The starting design is a 76-residue minibinder that lays two helices against its target, a response regulator receiver protein from Ignavibacteria.

Target sequence: MTTFFDNKVRILVIDDSDIIRNVIKNFLSEYNIEVVMSSDGLEGIQKAIEYKPKLIFLDIMMPNLDGLRMLKVIKVLDDLKDIPVIVISGHTDKKNVLEAVKSGAINVISKPLSKSILIKSIKEALGNDFFANLRNQKLLSNEEKKK

Starting binder: SYMPQIIKYLRNAIAAAKKIRRYERKIAEGEDTPEVRRKLRKYKRRFNEARGTVKVLVQLMNAEMEREERRRGGGQ

Structure prediction before any mutation:
Amino acid sequence: MTTFFDNKVRILVIDDSDIIRNVIKNFLSEYNIEVVMSSDGLEGIQKAIEYKPKLIFLDIMMPNLDGLRMLKVIKVLDDLKDIPVIVISGHTDKKNVLEAVKSGAINVISKPLSKSILIKSIKEALGNDFFANLRNQKLLSNEEKKK
Amino acid sequence: SYMPQIIKYLRNAIAAAKKIRRYERKIAEGEDTPEVRRKLRKYKRRFNEARGTVKVLVQLMNAEMEREERRRGGGQ
Repeated sequence: MTTFFDNKVRILVIDDSDIIRNVIKNFLSEYNIEVVMSSDGLEGIQKAIEYKPKLIFLDIMMPNLDGLRMLKVIKVLDDLKDIPVIVISGHTDKKNVLEAVKSGAINVISKPLSKSILIKSIKEALGNDFFANLRNQKLLSNEEKKK
Repeated sequence: SYMPQIIKYLRNAIAAAKKIRRYERKIAEGEDTPEVRRKLRKYKRRFNEARGTVKVLVQLMNAEMEREERRRGGGQ
């Protein structure tokens, strides 16, 4: 039976590292959030259109892919421009941060990622109450039983 | 510059992706016919062609900027 409530909350991660994509998925695993993964900027755009994510994490330091230019392009496309983009970088010097923000990123976070930084950045982008109704009920039930 | 062409082909990819979603929805709702499957393949092909064109354009843009940086640095 088709449901008209396919309103799953989705976050898109565009990064060519399996490690980074899996780390973000694991940090968010306690929430009812579908993490959509892409290793390629254009594949990421297709997935953004298909899944309409609430947020995009974008690595700008991918080889042979200029992530800053892809960010600028995302922000001029009417279908995508309103999705907040958080840049992930291993190089957070002042120049790279300024370029990402000028290109339309709402925040830049550094590698290596921590869960607390990730959660904080999502709250800053989507609101402090974003997680309030997204806890995985199966995990909450298990935690209540543990005492 | 390459940016207007990149945007053009991204818009083509977006249009193709909207068609892909429509035909995938038809199949999920029970309209799984050879004609619907053929149209789905058509728009998947169009998406992939636009994606390939964007990738080449991004590579060309990056190469042009690298040559410009070398010209500035080549006076060193």

On binder helix 1, M3 meets target R69, while I7, L10 and I14 cover a hydrophobic patch formed by target I45, I49, V73, V76 and L77. K18 forms a salt bridge with target D79. On helix 2, F47 rests on target Q46, R51 pairs with target D40 and touches target L42, and M61 and M65 lie against target R69.

All structures and outcomes here are computed predictions, plausible but untested by experiment. Each variant is compared with the reference, the best design so far. Residues belong to the binder unless marked as the target's.

F47L+M61Y is predicted to be neutral. Leucine nearly loses the contact F47 makes with target Q46, while tyrosine adds a hydrogen bond to target R69 and reaches target L65. R51 also gains a hydrogen bond to target Q46. Gains and losses may cancel, and the starting design remains the reference.

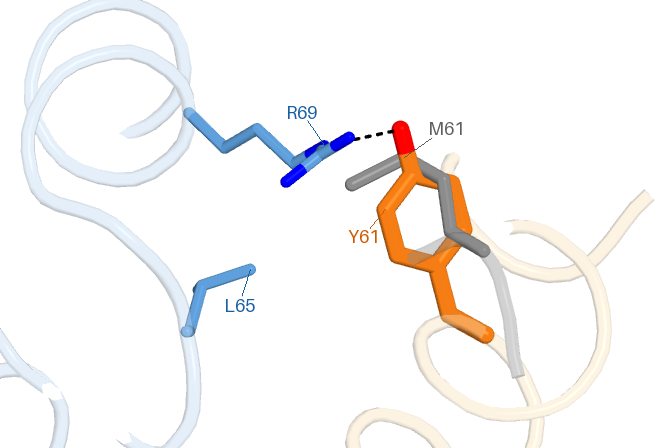
M61Y beside target L65 and R69, with the old side chain gray, the new one orange and target residues blue. Only one of the repeated predictions is pictured each time, with dashes for its possible hydrogen bonds; the text goes by what most predictions agree on, which may be fewer bonds.

F47P+M61L is predicted to weaken binding. The variant cannot be placed reliably, so its contacts are unknown. Proline lacks the backbone NH that a helix needs and may disrupt helix 2, though its effect is not separated from M61L.

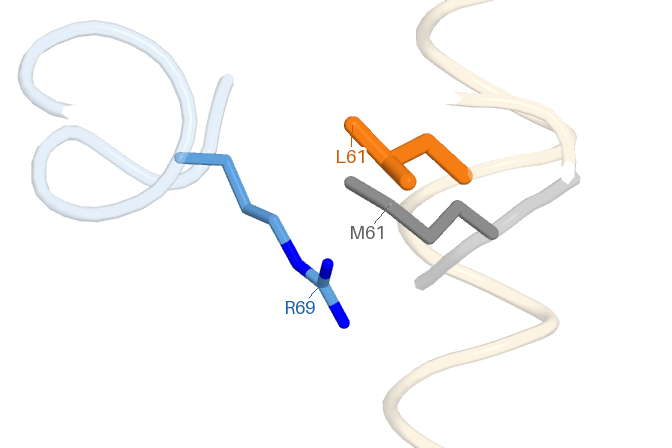
M61L with target R69.

K18N is predicted to be beneficial and becomes the reference. The salt bridge to target D79 gives way to a hydrogen bond, while I7 gains target V73, and A17 and I20 meet target F4. The shorter side chain may let helix 1 settle closer, repaying the lost charge pair.

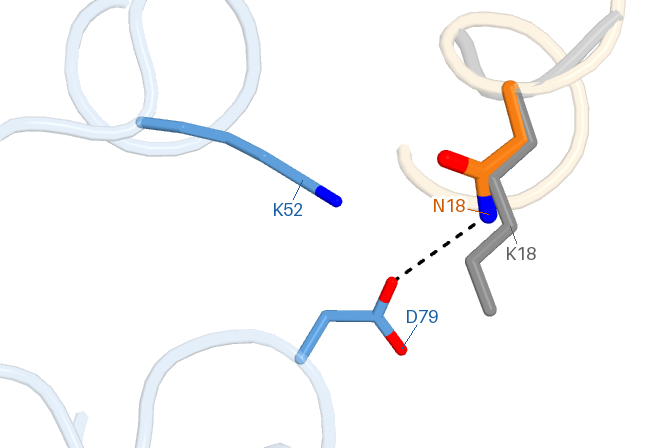
K18N with target K52 and D79, the old binder laid onto the new pose.

R21M is predicted to be strongly deleterious. In the reference, R21 lies against target F4 and K52 and hydrogen-bonds to the backbone of target F4, I49 and E50. Methionine cannot donate those bonds, and no dependable binding mode emerges. The bonds seem to outweigh any repulsion from target K52.

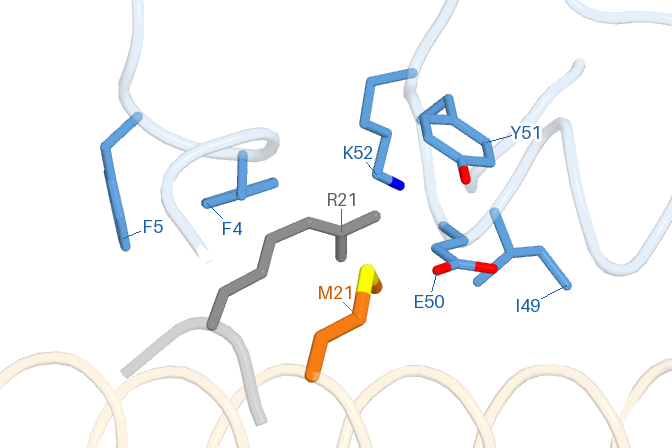
R21M among target F4, F5, I49, E50, Y51 and K52.

A13Q+A28S is expected to be a stronger binder, and both mutations carry forward. Where A13 only grazes target I49, glutamine packs against it and hydrogen-bonds to target Q46. Position 28 touches target F5 as before, and R11 gains a bond to the backbone of target V76. Glutamine's longer reach plausibly helps.

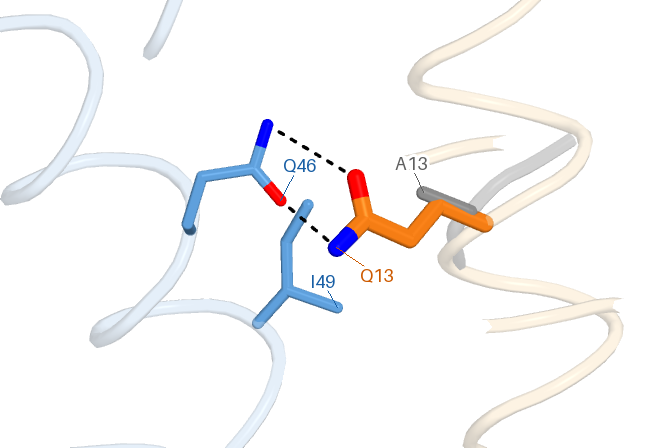
A13Q with target Q46 and I49.

R11Y+I14L is predicted to weaken binding greatly. Tyrosine trades the backbone bond at target V76 for packing against target L77, and R21 loses its bond to the backbone of target E50. L14 keeps the same neighbours, target I49, L77 and D79. Either the lost bonds or leucine's different branching could be responsible.

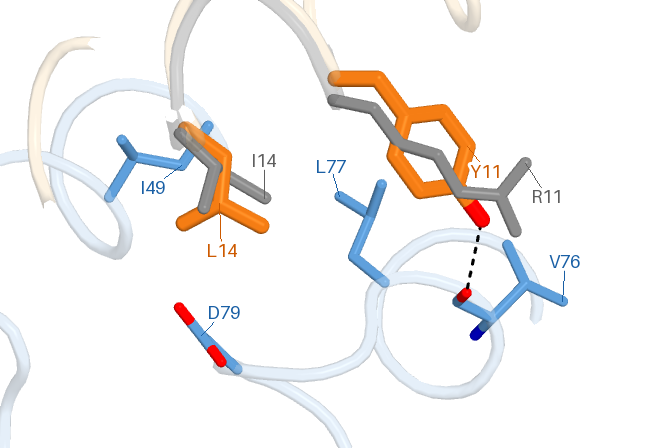
I14L and R11Y with target I49, V76, L77 and D79.

I14Y+R21K+R51H is predicted to be severely damaging, and its placement is uncertain. Tyrosine may crowd the site between target I49 and L77, lysine offers fewer hydrogen-bond donors than arginine, and histidine may fall short of target Q46. Their effects cannot be separated.

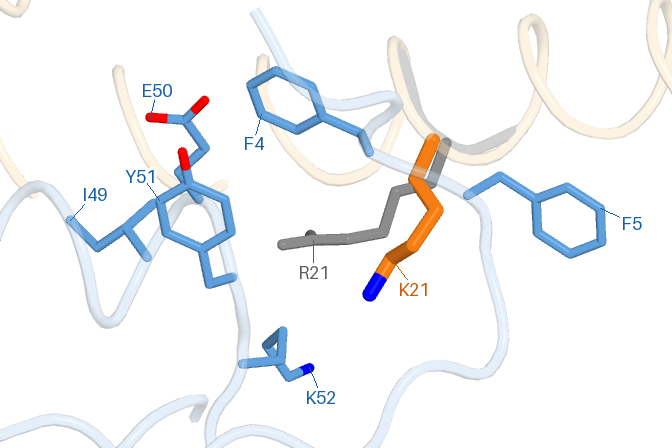
R21K laid onto the earlier pose, with target F4, F5, I49, E50, Y51 and K52.

Q13S+F47A is expected to be a weaker binder. Serine keeps the bond to target Q46 but leaves target I49, and alanine gives up the ring's contact with target F4. A17 also loses target F4, and E24 loses its bonds to the backbone of target F4 and F5. Shrinking these side chains appears to loosen the hold on the target's N-terminal loop.

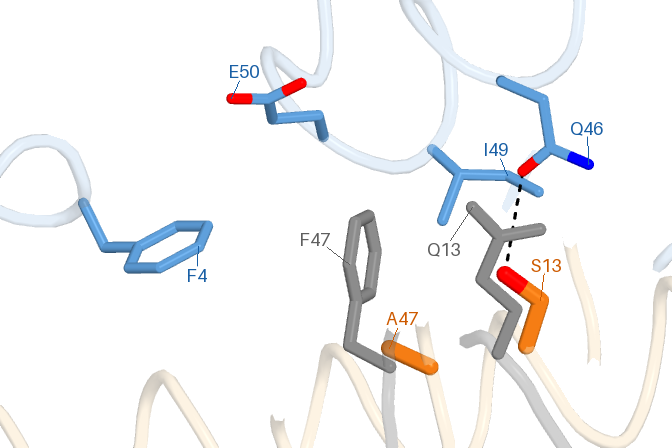
Q13S and F47A with target F4, Q46, I49 and E50.

R21K+S28D is predicted to be highly deleterious. Lysine lies against target F4 and F5 but makes neither of arginine's backbone bonds to target I49 and E50, suggesting that positive charge alone is insufficient. D28 still touches target F5, and a charge beside that ring may add to the cost.

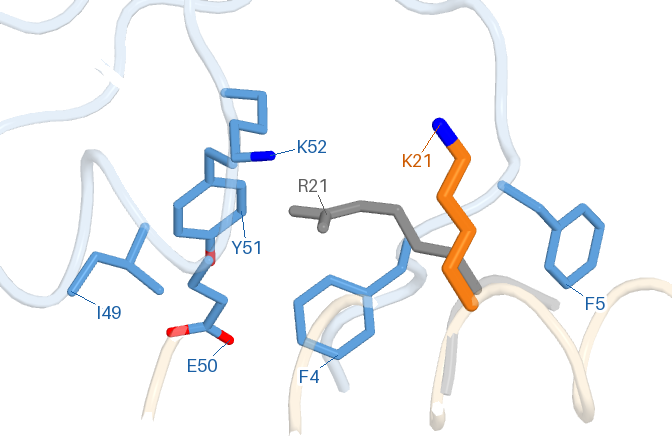
R21K with target F4, F5, I49, E50, Y51 and K52.

S28A is predicted to be neutral, so serine stays. Both side chains contact target F5, and the hydroxyl seems dispensable. This reversion points to A13Q as the source of the gain from A13Q+A28S.

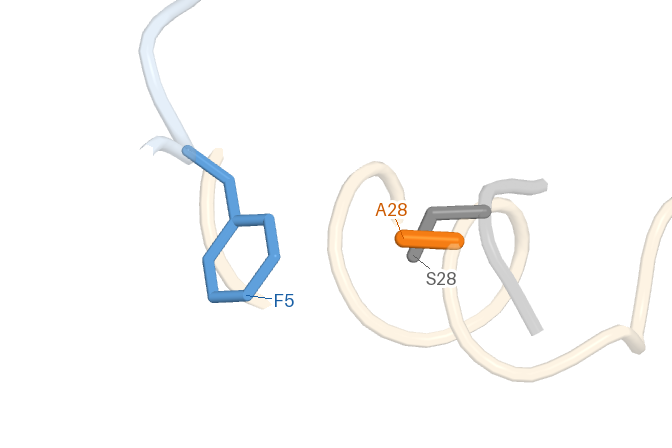
S28A beside target F5.

R11Y+I14Y+I20V is expected to be a much weaker binder, with no well-defined position on the target. It removes the arginine that bonds to the backbone of target V76, adds bulk at the hydrophobic patch and shortens a side chain touching target F4. Any of these could contribute.

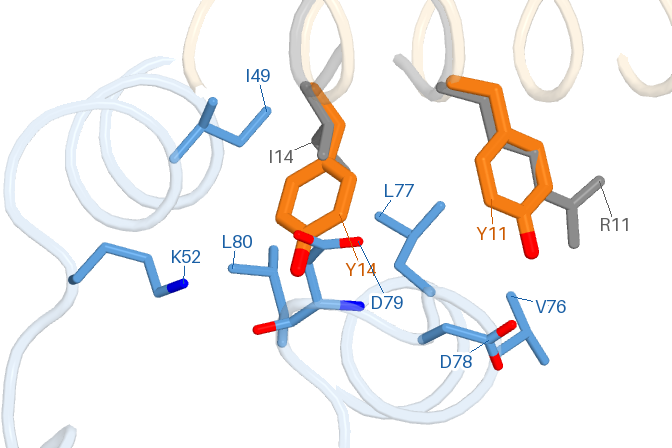
I14Y and R11Y laid onto the earlier pose, with target residues including I49, V76, L77 and D79.

Q13A+R51M+M61Y is predicted to strengthen binding greatly and becomes the reference. M61 only brushes target L65 and R69, whereas tyrosine packs against both and hydrogen-bonds to the arginine. M51 keeps the contact with target Q46 without a charge. A13 surrenders glutamine's hydrogen bond, but F47 now spreads across target Q46, I49 and E50, perhaps because smaller neighbours leave it room. No single mutation can take the credit, and the value of Q13 appears to depend on its surroundings.

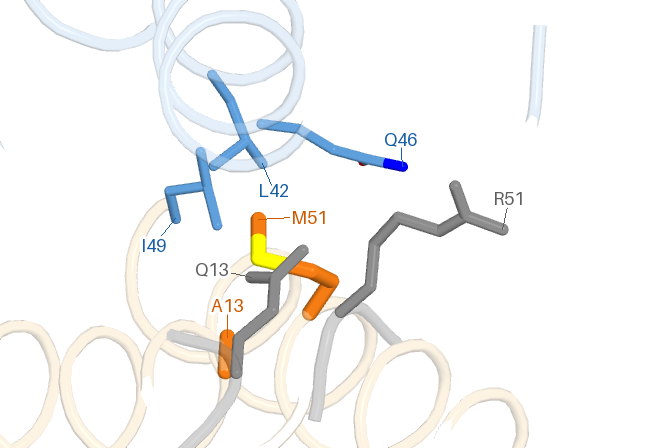
R51M and Q13A with target L42, Q46 and I49.

L10Y+F47L is predicted to be very damaging. Y10 keeps target I45 and L77 and adds target V73, but L47 holds none of the ring's contacts, and E24 leaves target T3. F47 may matter more now than when F47L+M61Y was tolerated, or tyrosine may be too large and polar for the hydrophobic patch.

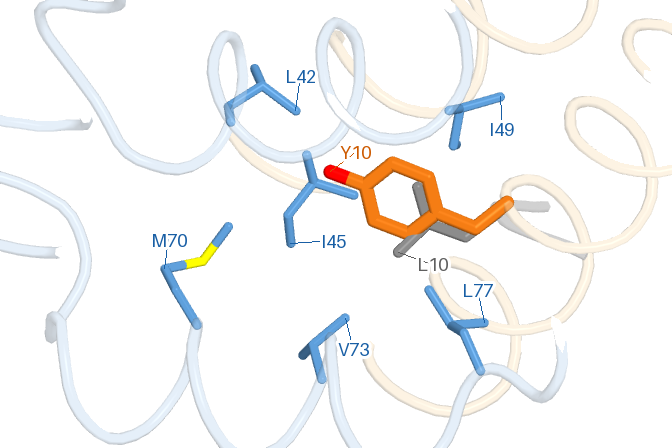
L10Y among target L42, I45, I49, M70, V73 and L77.

I7L+S28M is predicted to be tolerated, without displacing the reference. L7 covers target V73 and V76 as isoleucine does, M28 stays on target F5, and R11 picks up target L77. Both positions seem to allow some variety in shape.

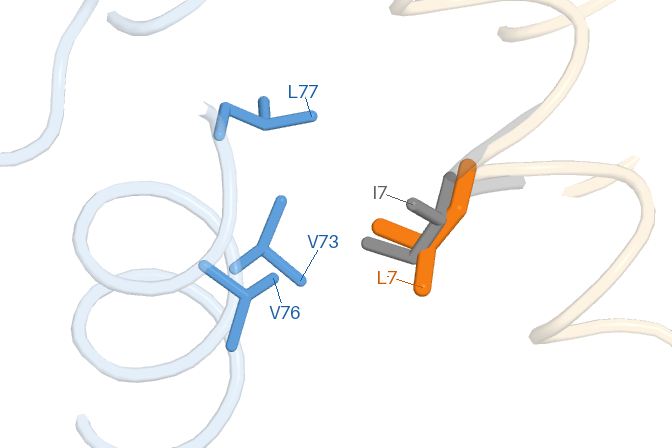
I7L with target V73, V76 and L77.

S28A, made in the current reference, is again predicted to be neutral and is not kept. Contact with target F5 persists, consistent with a site that has no need for the hydroxyl.

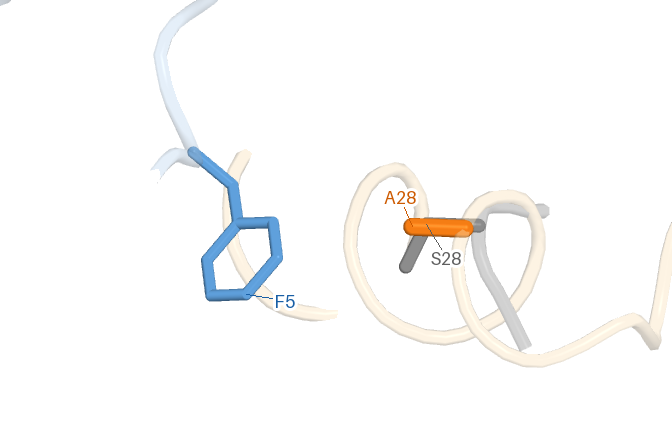
S28A next to target F5.

R25F+K55Y+N62Q is predicted to weaken binding sharply. In the reference, R25 touches target F5, K55 lies on target L42, and N62 skims target N64 and L65. The variant has no trustworthy pose, so the contacts do not reveal which mutation is at fault.

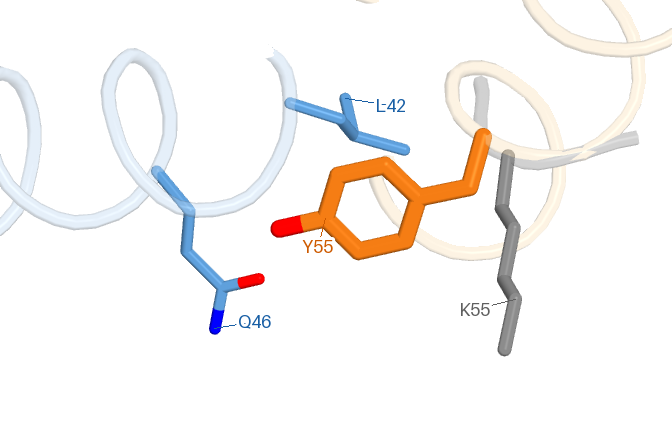
K55Y laid onto the earlier pose, with target L42 and Q46.

F47Y is predicted to be neutral, and phenylalanine stays. The ring keeps target F4, I49 and E50 and gains a hydrogen bond to that glutamate, but leaves target Q46. Elsewhere, V58 gains target L42 and I7 loses target V73. The aromatic ring is probably what counts here.

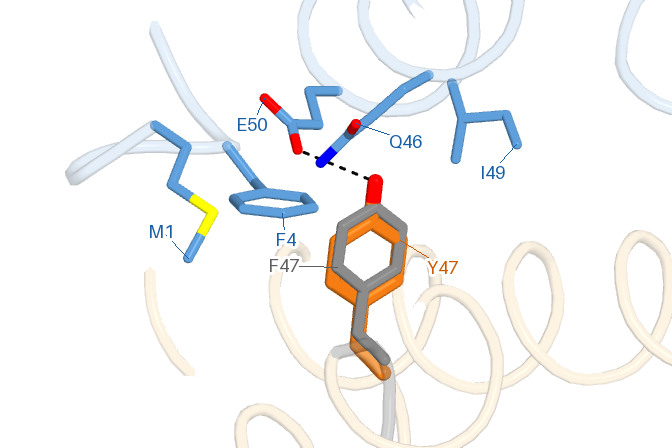
F47Y with target M1, F4, Q46, I49 and E50.

R25L is predicted to be tolerated and is not carried forward. Leucine makes no lasting contact with the target, and both positions 25 and 28 let go of target F5. Packing against that side chain therefore appears to contribute little.

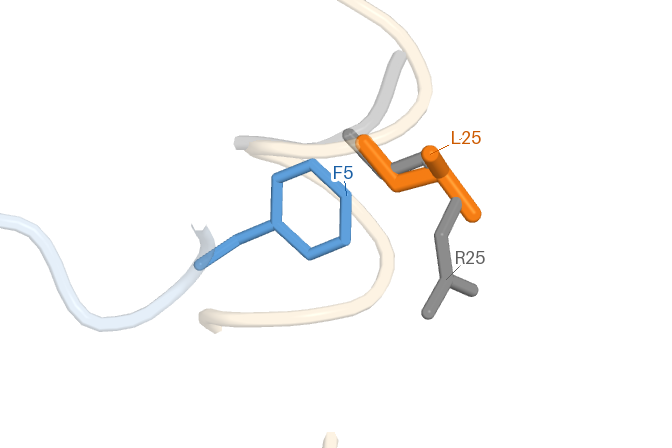
R25L with target F5.

The best design overall carries K18N+A28S+R51M+M61Y and is expected to be a much stronger binder than the start, with a confidently predicted interface.

Final binder: SYMPQIIKYLRNAIAAANKIRRYERKISEGEDTPEVRRKLRKYKRRFNEAMGTVKVLVQLYNAEMEREERRRGGGQ

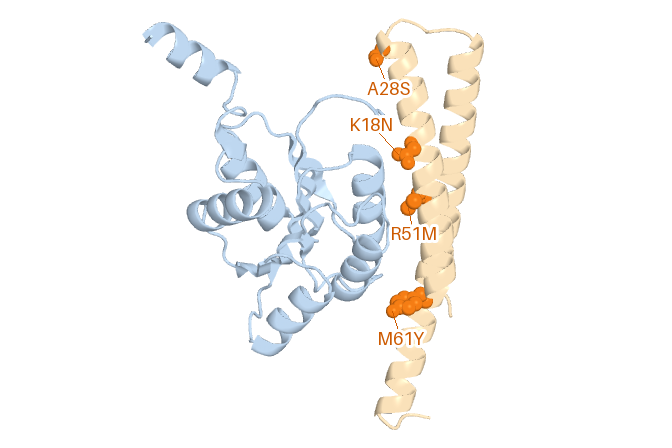
The final complex, with the target pale blue, the binder pale orange and side chains that differ from the start as orange spheres.

Against this target, the predictions favor aliphatic side chains at binder positions 7, 10 and 14, covering target I45, I49, V73, V76 and L77, and asparagine over lysine at 18, facing target D79. They favor arginine at 21 to bond with the backbone of target F4, I49 and E50, while A17, I20 and E24 hold the target's N-terminal loop. On helix 2, they favor an aromatic ring at 47 and, together with alanine at 13, the combination of methionine at 51 against target Q46 and tyrosine at 61 against target L65 and R69. Position 28 accepts several uncharged residues, and 25 accepts leucine.

They argue against replacing R21, even with lysine. On the less certain evidence of combined mutations, they also disfavor proline or a smaller side chain at 47, tyrosine at 10, 11 or 55, replacement of I14, and a negative charge at 28.